# Side-chain recognition between a minibinder and ferredoxin

Target, ferredoxin: MAKVTHDKETCIGCGACASVCEKFWEMNDEEGKSVLKGAKKNPETGFEELEVESEEDIKCNQEAADSCPVNCIKVEK

Starting minibinder: SGLPERLVHSGDPRDRRLAARLADIYSAAAPRHKRTAAMLTRELARLGPASAGSPRYARARRERDMYARAVDQIRRWVAELRRLLNQ

This is the structural model for those sequences.
Amino acid sequence: MAKVTHDKETCIGCGACASVCEKFWEMNDEEGKSVLKGAKKNPETGFEELEVESEEDIKCNQEAADSCPVNCIKVEK
Amino acid sequence: SGLPERLVHSGDPRDRRLAARLADIYSAAAPRHKRTAAMLTRELARLGPASAGSPRYARARRERDMYARAVDQIRRWVAELRRLLNQ
Repeated sequence: MAKVTHDKETCIGCGACASVCEKFWEMNDEEGKSVLKGAKKNPETGFEELEVESEEDIKCNQEAADSCPVNCIKVEK
Repeated sequence: SGLPERLVHSGDPRDRRLAARLADIYSAAAPRHKRTAAMLTRELARLGPASAGSPRYARARRERDMYARAVDQIRRWVAELRRLLNQ
């Protein structure tokens, strides 16, 4: 079980996360930013948040986090 | 972060293919993000130094700096990914 967070304000929309982890990440062309599919917005931080369980899903999201040049994605165990 | 070294030398051919794909994605993104930083630089100039205390100016400056730092980072990643993949 891990929590994935996306600081959308910091996101620049480079496209790497969607290429690395298509299951969970897509690009929103209107905003120029990535979107964490199925996430809920934390009203206190504004971050998108999602819990993932399987080892494969955790790894996919960690790869997305590692690919972000501005470190806007975090995966917490 | 060491992302290029990790992907190219992980021993998994899927990671090596991903490294090649990322080099192409980052190469395509860098000029777009540089243009965005340039646009924000022009916006800051248009707003002028009298606006430097405003929230609008502060947001534009933060965004410009984010894009500039990102371009620097992904250019380094592209160079390293391509160097390692060519070896």

All structures and outcomes described here were computed, and none was measured experimentally.

## Helices 1 and 3 of the binder

The first variant changed methionine 66 to phenylalanine in the binder's helix 3, where the methionine rested against the target's Thr10. Compared with the baseline, the best design so far, the computed outcome was strongly negative for binding. The ring reached the target's Thr10, Ile12 and Val70, while the binder's Ala70 lost touch with Pro69. A rigid, bulky group may have fitted poorly between these loops despite its wider contact.

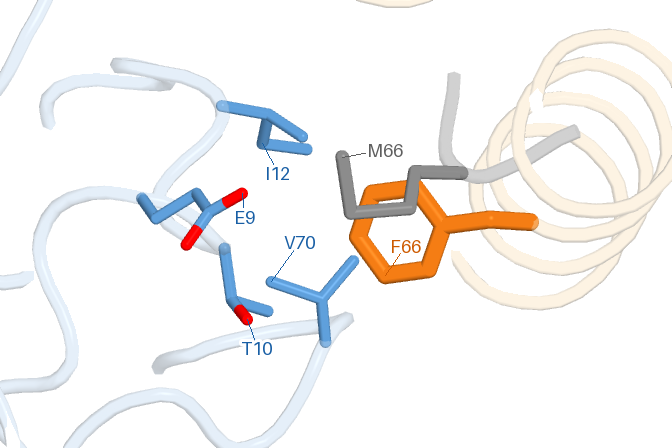
Methionine 66 to phenylalanine near the target's Glu9, Thr10, Ile12 and Val70, with the old side chain gray, the new one orange and target residues blue. Only one of the repeated predictions is pictured each time, with dashes for its possible hydrogen bonds; the text goes by what most predictions agree on, which may be fewer bonds.

In helix 1, leucine 3, which lay against the target's Asp66 and Ser67, was changed to valine. This was predicted to hurt binding. Valine kept only Asp66, and the binder's Ala70 again left Pro69. A short side chain that branches next to the backbone probably suited this helical site less well.

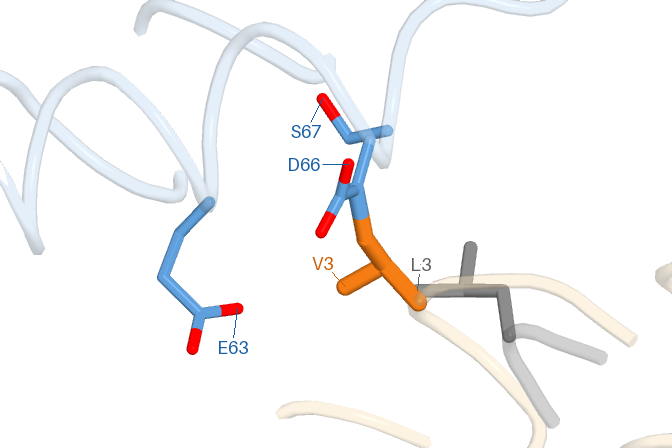
Leucine 3 to valine, with the target's Glu63, Asp66 and Ser67.

Substituting glutamine 73 to isoleucine altered a helix 3 residue that touched the target's Pro69. The variant was expected to bind much less strongly. No reliable bound arrangement emerged, so contacts could not explain the result, though the site may need glutamine's flexibility or polar tip.

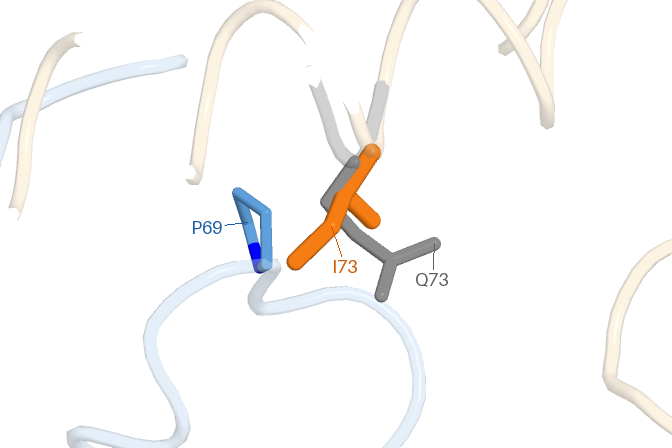
Glutamine 73 to isoleucine, with the target's Pro69.

Next came methionine 66 to alanine, removing most of the side chain that met the target's Thr10. The predicted binding outlook was roughly neutral. Alanine only grazed the target's Val70, suggesting that methionine had contributed little and that spare room here was easier to tolerate than a ring.

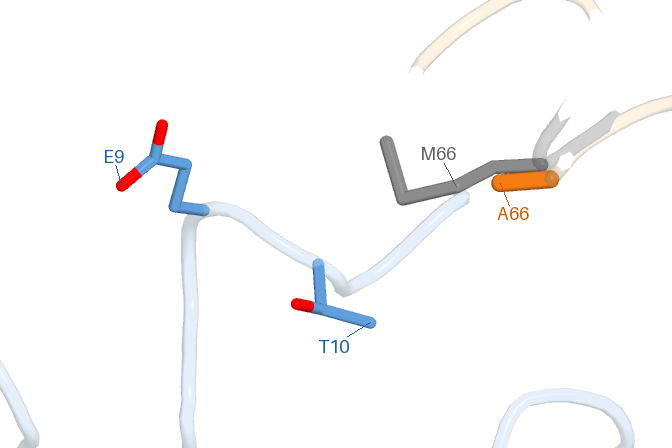
Methionine 66 to alanine, with the target's Glu9 and Thr10.

Arginine 6 to histidine replaced the helix 1 residue that formed a salt bridge with the target's Asp66. The calculation came out heavily against the variant. Histidine made no lasting contact with the target. Being shorter and mostly uncharged, it was presumably a poor partner for the carboxylate.

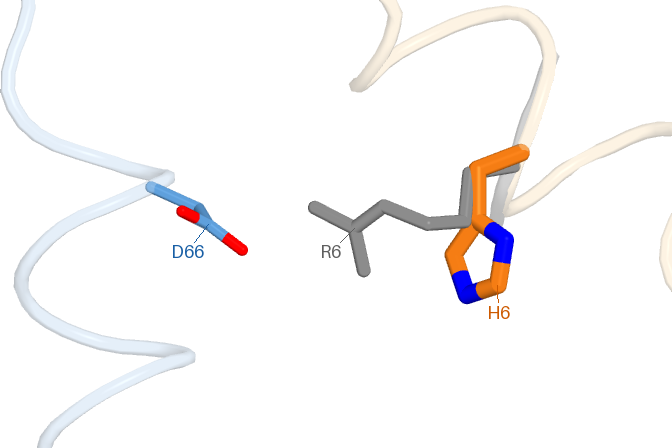
Arginine 6 to histidine, with the target's Asp66.

## The Cys14 loop and the target's helices

In the binder's helix 2, arginine 32, which only brushed the target's Cys14, was changed to tyrosine. The substitution was predicted to weaken binding. Tyrosine found no steady partner, although the binder's Met66 gained contact with Ile12. The contacts gave no clear explanation, but losing a positive charge near an acidic target may have mattered.

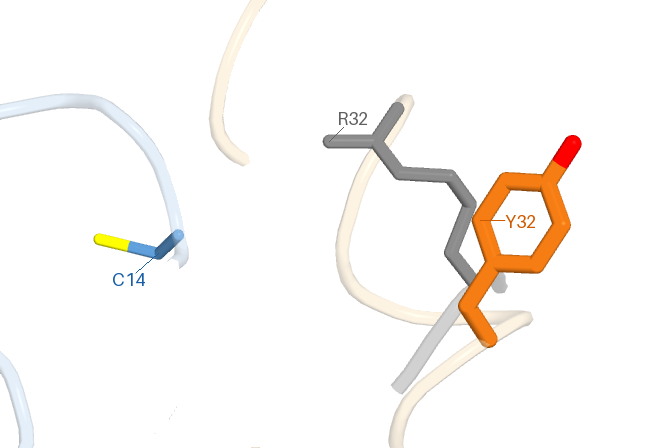
Arginine 32 to tyrosine, with the target's Cys14.

Tyrosine 67 to tryptophan enlarged the helix 3 ring that leaned on the target's Ile12. This variant was expected to bind less strongly. Tryptophan still met Ile12, the binder's Tyr26 reached Cys14, and its His33 formed a hydrogen bond to the Ile12 backbone, while its Ala70 parted from Pro69. The larger ring may have shifted the fit, although the contacts alone did not account for the decline.

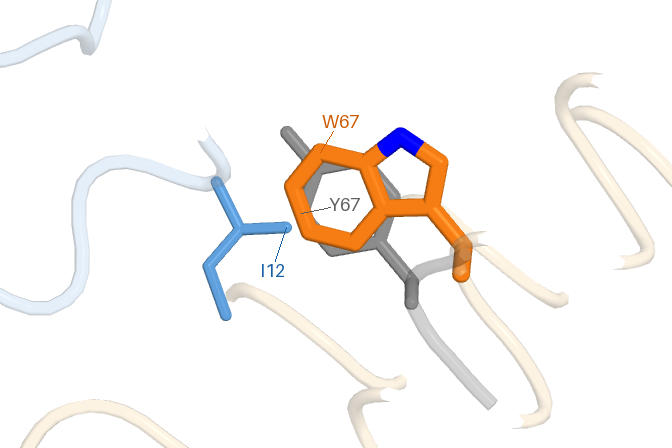
Tyrosine 67 to tryptophan, with the target's Ile12.

Leucine 22 of helix 2 sat against the target's Ala16 and Val20, and the next substitution was leucine 22 to methionine. The modelled binding outlook was very unfavorable. Methionine retained Val20 but lost Ala16, which suggested that this small nonpolar patch called for a particular shape as well as hydrophobicity.

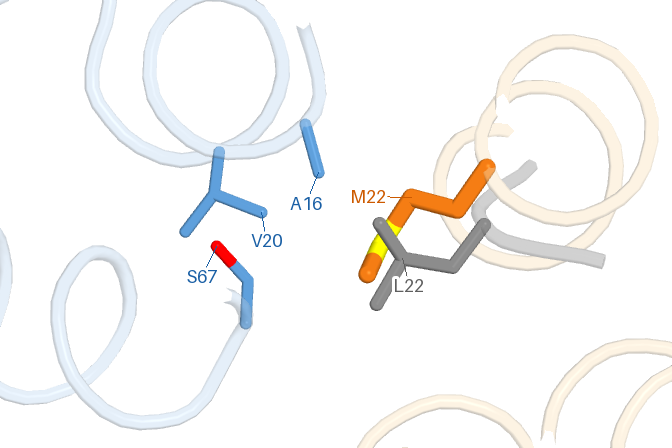
Leucine 22 to methionine, with the target's Ala16, Val20 and Ser67.

Alanine 29 to serine added a hydroxyl where helix 2 met the target's Cys14. Computed binding was essentially flat against the baseline. Serine preserved the Cys14 contact, so the site apparently accepted a small polar group. The binder's Ala70 lost Pro69 here too, making that loss an unlikely sole cause of the earlier declines.

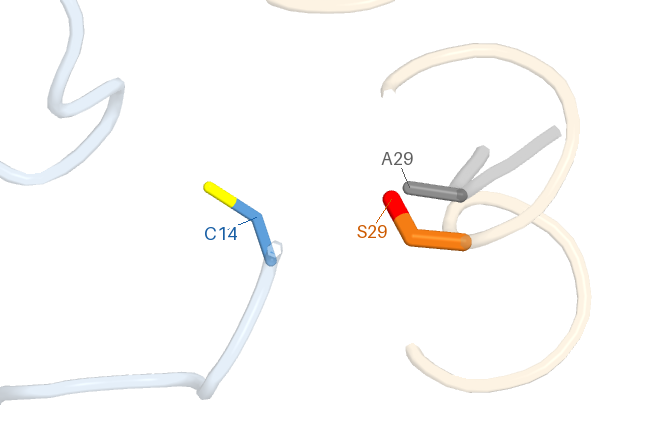
Alanine 29 to serine, with the target's Cys14.

Arginine 6 to tyrosine again replaced the salt-bridge partner of the target's Asp66. It was predicted to hurt binding badly. Tyrosine lay against the target's Glu63 and made a hydrogen bond to it, and the binder's Ala70 came away from Pro69. As with histidine, a neutral ring seemed unable to stand in for the charge pair.

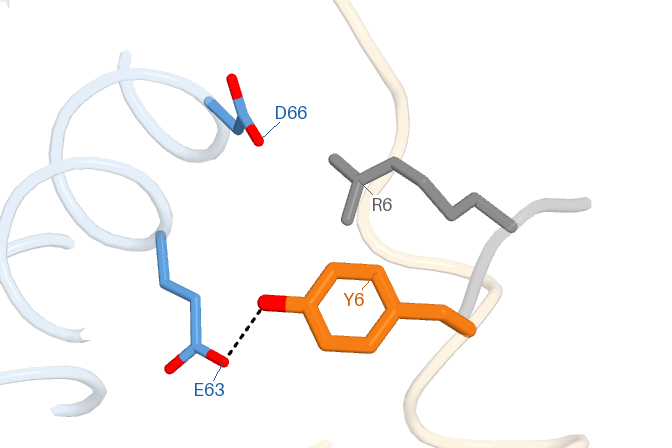
Arginine 6 to tyrosine, with the target's Glu63 and Asp66.

Leucine 22 to alanine cut back the side chain covering the target's Ala16 and Val20. The variant was expected to bind far more weakly. Its position on the target could not be modelled with confidence, plausibly because a methyl group left the patch uncovered.

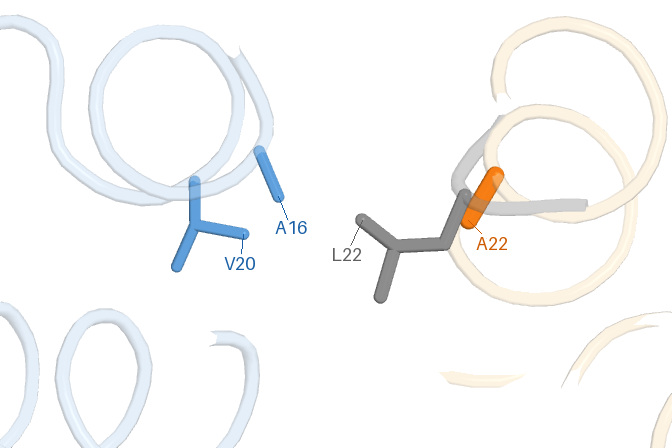
Leucine 22 to alanine, with the variant laid onto the earlier design's pose beside the target's Ala16 and Val20.

## Helix 2 and the stretch from Glu9 to Val20

Histidine 33 to methionine changed a helix 2 residue that touched the target's Ile12 and Cys14. The predicted outlook for binding was about the same as for the baseline. Methionine kept Ile12 and gave up Cys14, implying that nonpolar contact with the isoleucine sufficed without the imidazole ring.

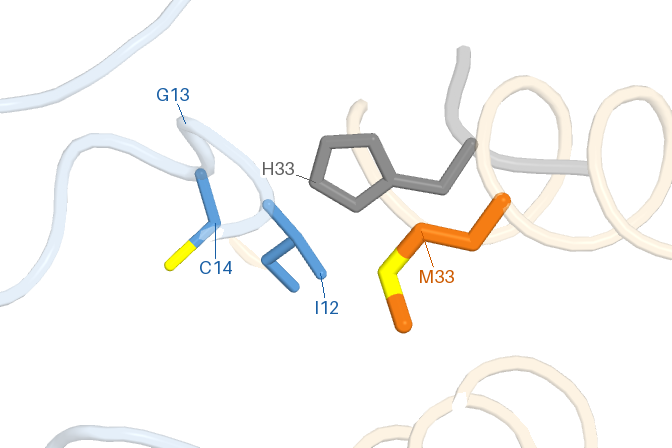
Histidine 33 to methionine, with the target's Ile12, Gly13 and Cys14.

Alanine 29 to valine put a branched side chain at the contact with the target's Cys14. The computed effect on binding was negligible. Valine held that contact, while the binder's Leu3 gained Glu63 and a backbone-to-backbone hydrogen bond with Asp66, and its Leu22 lost Val20. Taken with serine, this suggested a site tolerant of small residues of either polarity.

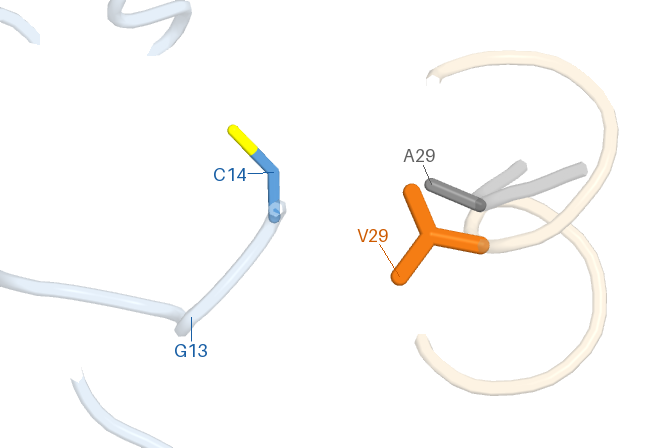
Alanine 29 to valine, with the target's Gly13 and Cys14.

Leucine 22 to isoleucine kept the size of the residue facing the target's Ala16 and Val20 but moved its branch point. This was predicted to damage binding severely. The modelling yielded no dependable complex. Since methionine, alanine and even an isomer had all fared poorly, leucine's exact shape appeared to matter.

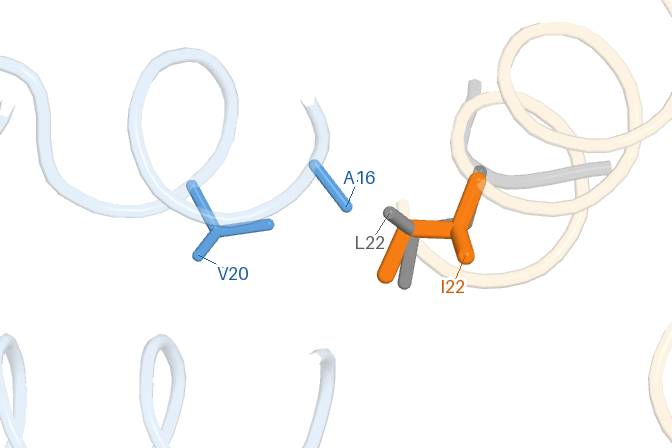
Leucine 22 to isoleucine, with the target's Ala16 and Val20.

Back in helix 3, methionine 66 to lysine placed a charge at the contact with the target's Thr10. The variant was predicted to bind more strongly, and it became the baseline. Lysine lay along Thr10 and Ile12 and formed hydrogen bonds to the backbone of Glu9 and Thr10. Its flexible stem and terminal amine likely suited the loop's carbonyl oxygens, to which methionine, alanine and phenylalanine side chains could donate no hydrogen bond.

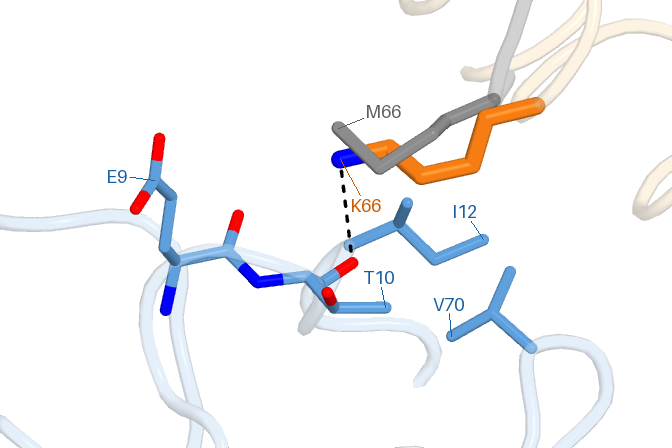
Methionine 66 to lysine, with the target's Glu9, Thr10, Ile12 and Val70.

With Lys66 in place, alanine 23 to leucine altered a helix 2 position that had no regular contact with the target. The modelled binding outlook was positive, and this substitution was also carried forward. Leucine likewise stayed off the target, but the binder's Tyr26 gained contact with Cys14. Any benefit was presumably indirect, perhaps through firmer packing within the binder, and the contacts did not settle the cause.

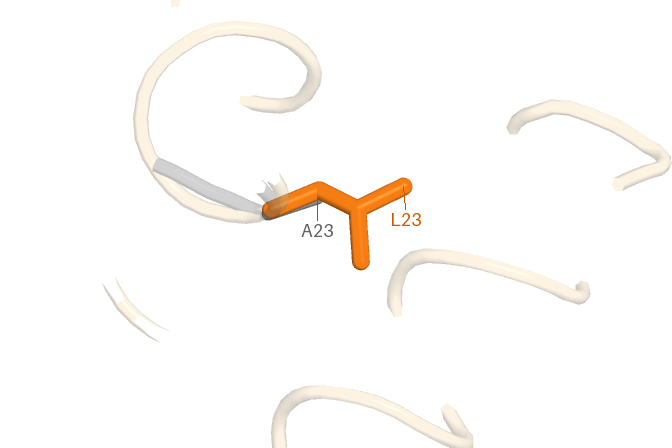
Alanine 23 to leucine, with no target residue close enough to be drawn.

## Around the target's Ser67

In the new baseline, Tyr26 of helix 2 lay against the target's Cys14 and Ala16 and formed a hydrogen bond to the Ser67 backbone. For tyrosine 26 to asparagine, the computed outcome was sharply negative. No trustworthy docking was obtained. Asparagine was probably too short to span these sites and offered little nonpolar surface.

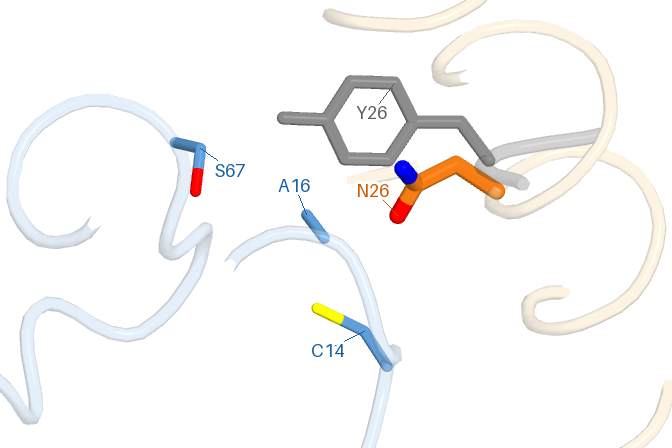
Tyrosine 26 to asparagine, with the target's Cys14, Ala16 and Ser67.

Leucine 3 to methionine changed the helix 1 residue that by now touched the target's Glu63, Asp66 and Ser67. Predicted binding hardly moved, and leucine was retained. Methionine only skimmed Asp66 and Ser67, while the target's Cys14 exchanged contact with the binder's Tyr26 for His33. Close packing here thus seemed dispensable, so valine's penalty may have arisen from its branching, which is less comfortable in a helix.

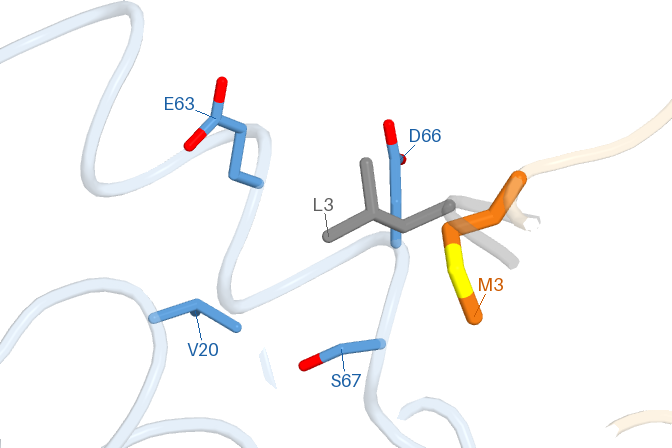
Leucine 3 to methionine, with the target's Val20, Glu63, Asp66 and Ser67.

Tyrosine 26 to histidine put a smaller ring at the position linking the target's Cys14, Ala16 and Ser67. The variant was expected to bind much more weakly. Histidine kept Cys14 and the hydrogen bond to the Ser67 backbone, but traded Ala16 for Pro69. The hydrogen bond alone was apparently insufficient, and both substitutions here pointed to a need for tyrosine's length and nonpolar face.

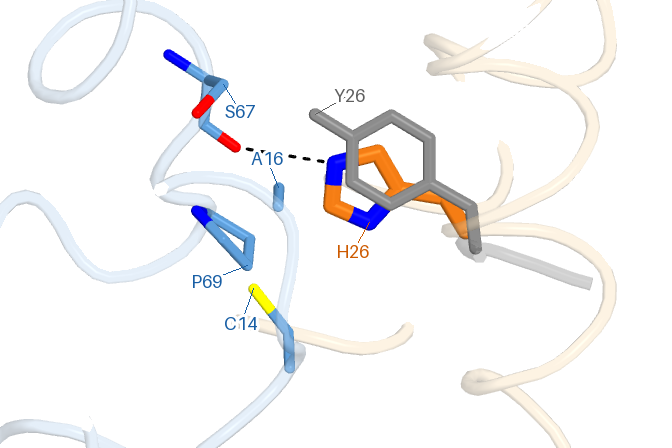
Tyrosine 26 to histidine, with the target's Cys14, Ala16, Ser67 and Pro69.

## The interface as a whole

The best design combined methionine 66 to lysine with alanine 23 to leucine. It was predicted to bind far better than the starting design, through a confidently modelled interface.

Final minibinder: SGLPERLVHSGDPRDRRLAARLLDIYSAAAPRHKRTAAMLTRELARLGPASAGSPRYARARRERDKYARAVDQIRRWVAELRRLLNQ

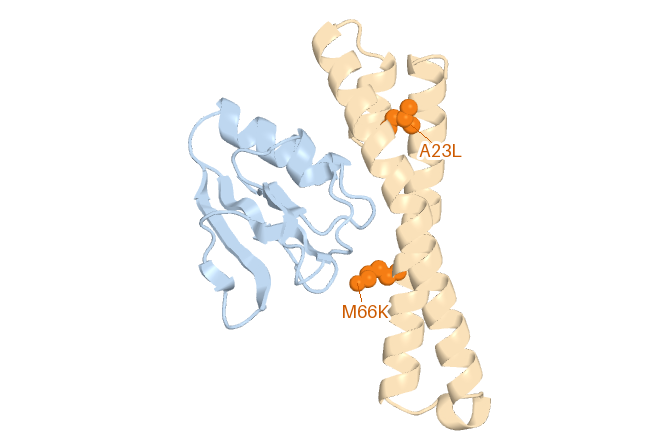
The final complex, with the target pale blue, the binder pale orange and the side chains that differ from the start as orange spheres.

The predictions favored a binder with leucine at position 22 over the target's Ala16 and Val20, tyrosine at 26 spanning Cys14, Ala16 and the Ser67 backbone, arginine at 6 paired with Asp66, and glutamine at 73 beside Pro69. Every substitution tried at these positions carried a large predicted cost. Lysine was preferred at 66, apparently for its hydrogen bonds to the Glu9 and Thr10 backbone, even though it lay near the target's like-charged Lys33. Leucine was preferred at 23, away from the target.

Other modelled contacts were never varied: the binder's Leu18 with Val20, Arg21 with Ser19, Ile25 with Gly15, Ile74 with Pro69, and Trp77 with Ser67, Cys68 and Pro69. There was latitude at binder position 29 for small residues, and at 3 and 33 for methionine. The predictions argued against valine at 3, aromatic replacements for the arginines at 6 and 32, phenylalanine at 66, and tryptophan in place of the tyrosine at 67. Overall, they favored closely matched nonpolar shapes and well-placed positive side chains over added bulk at the interface.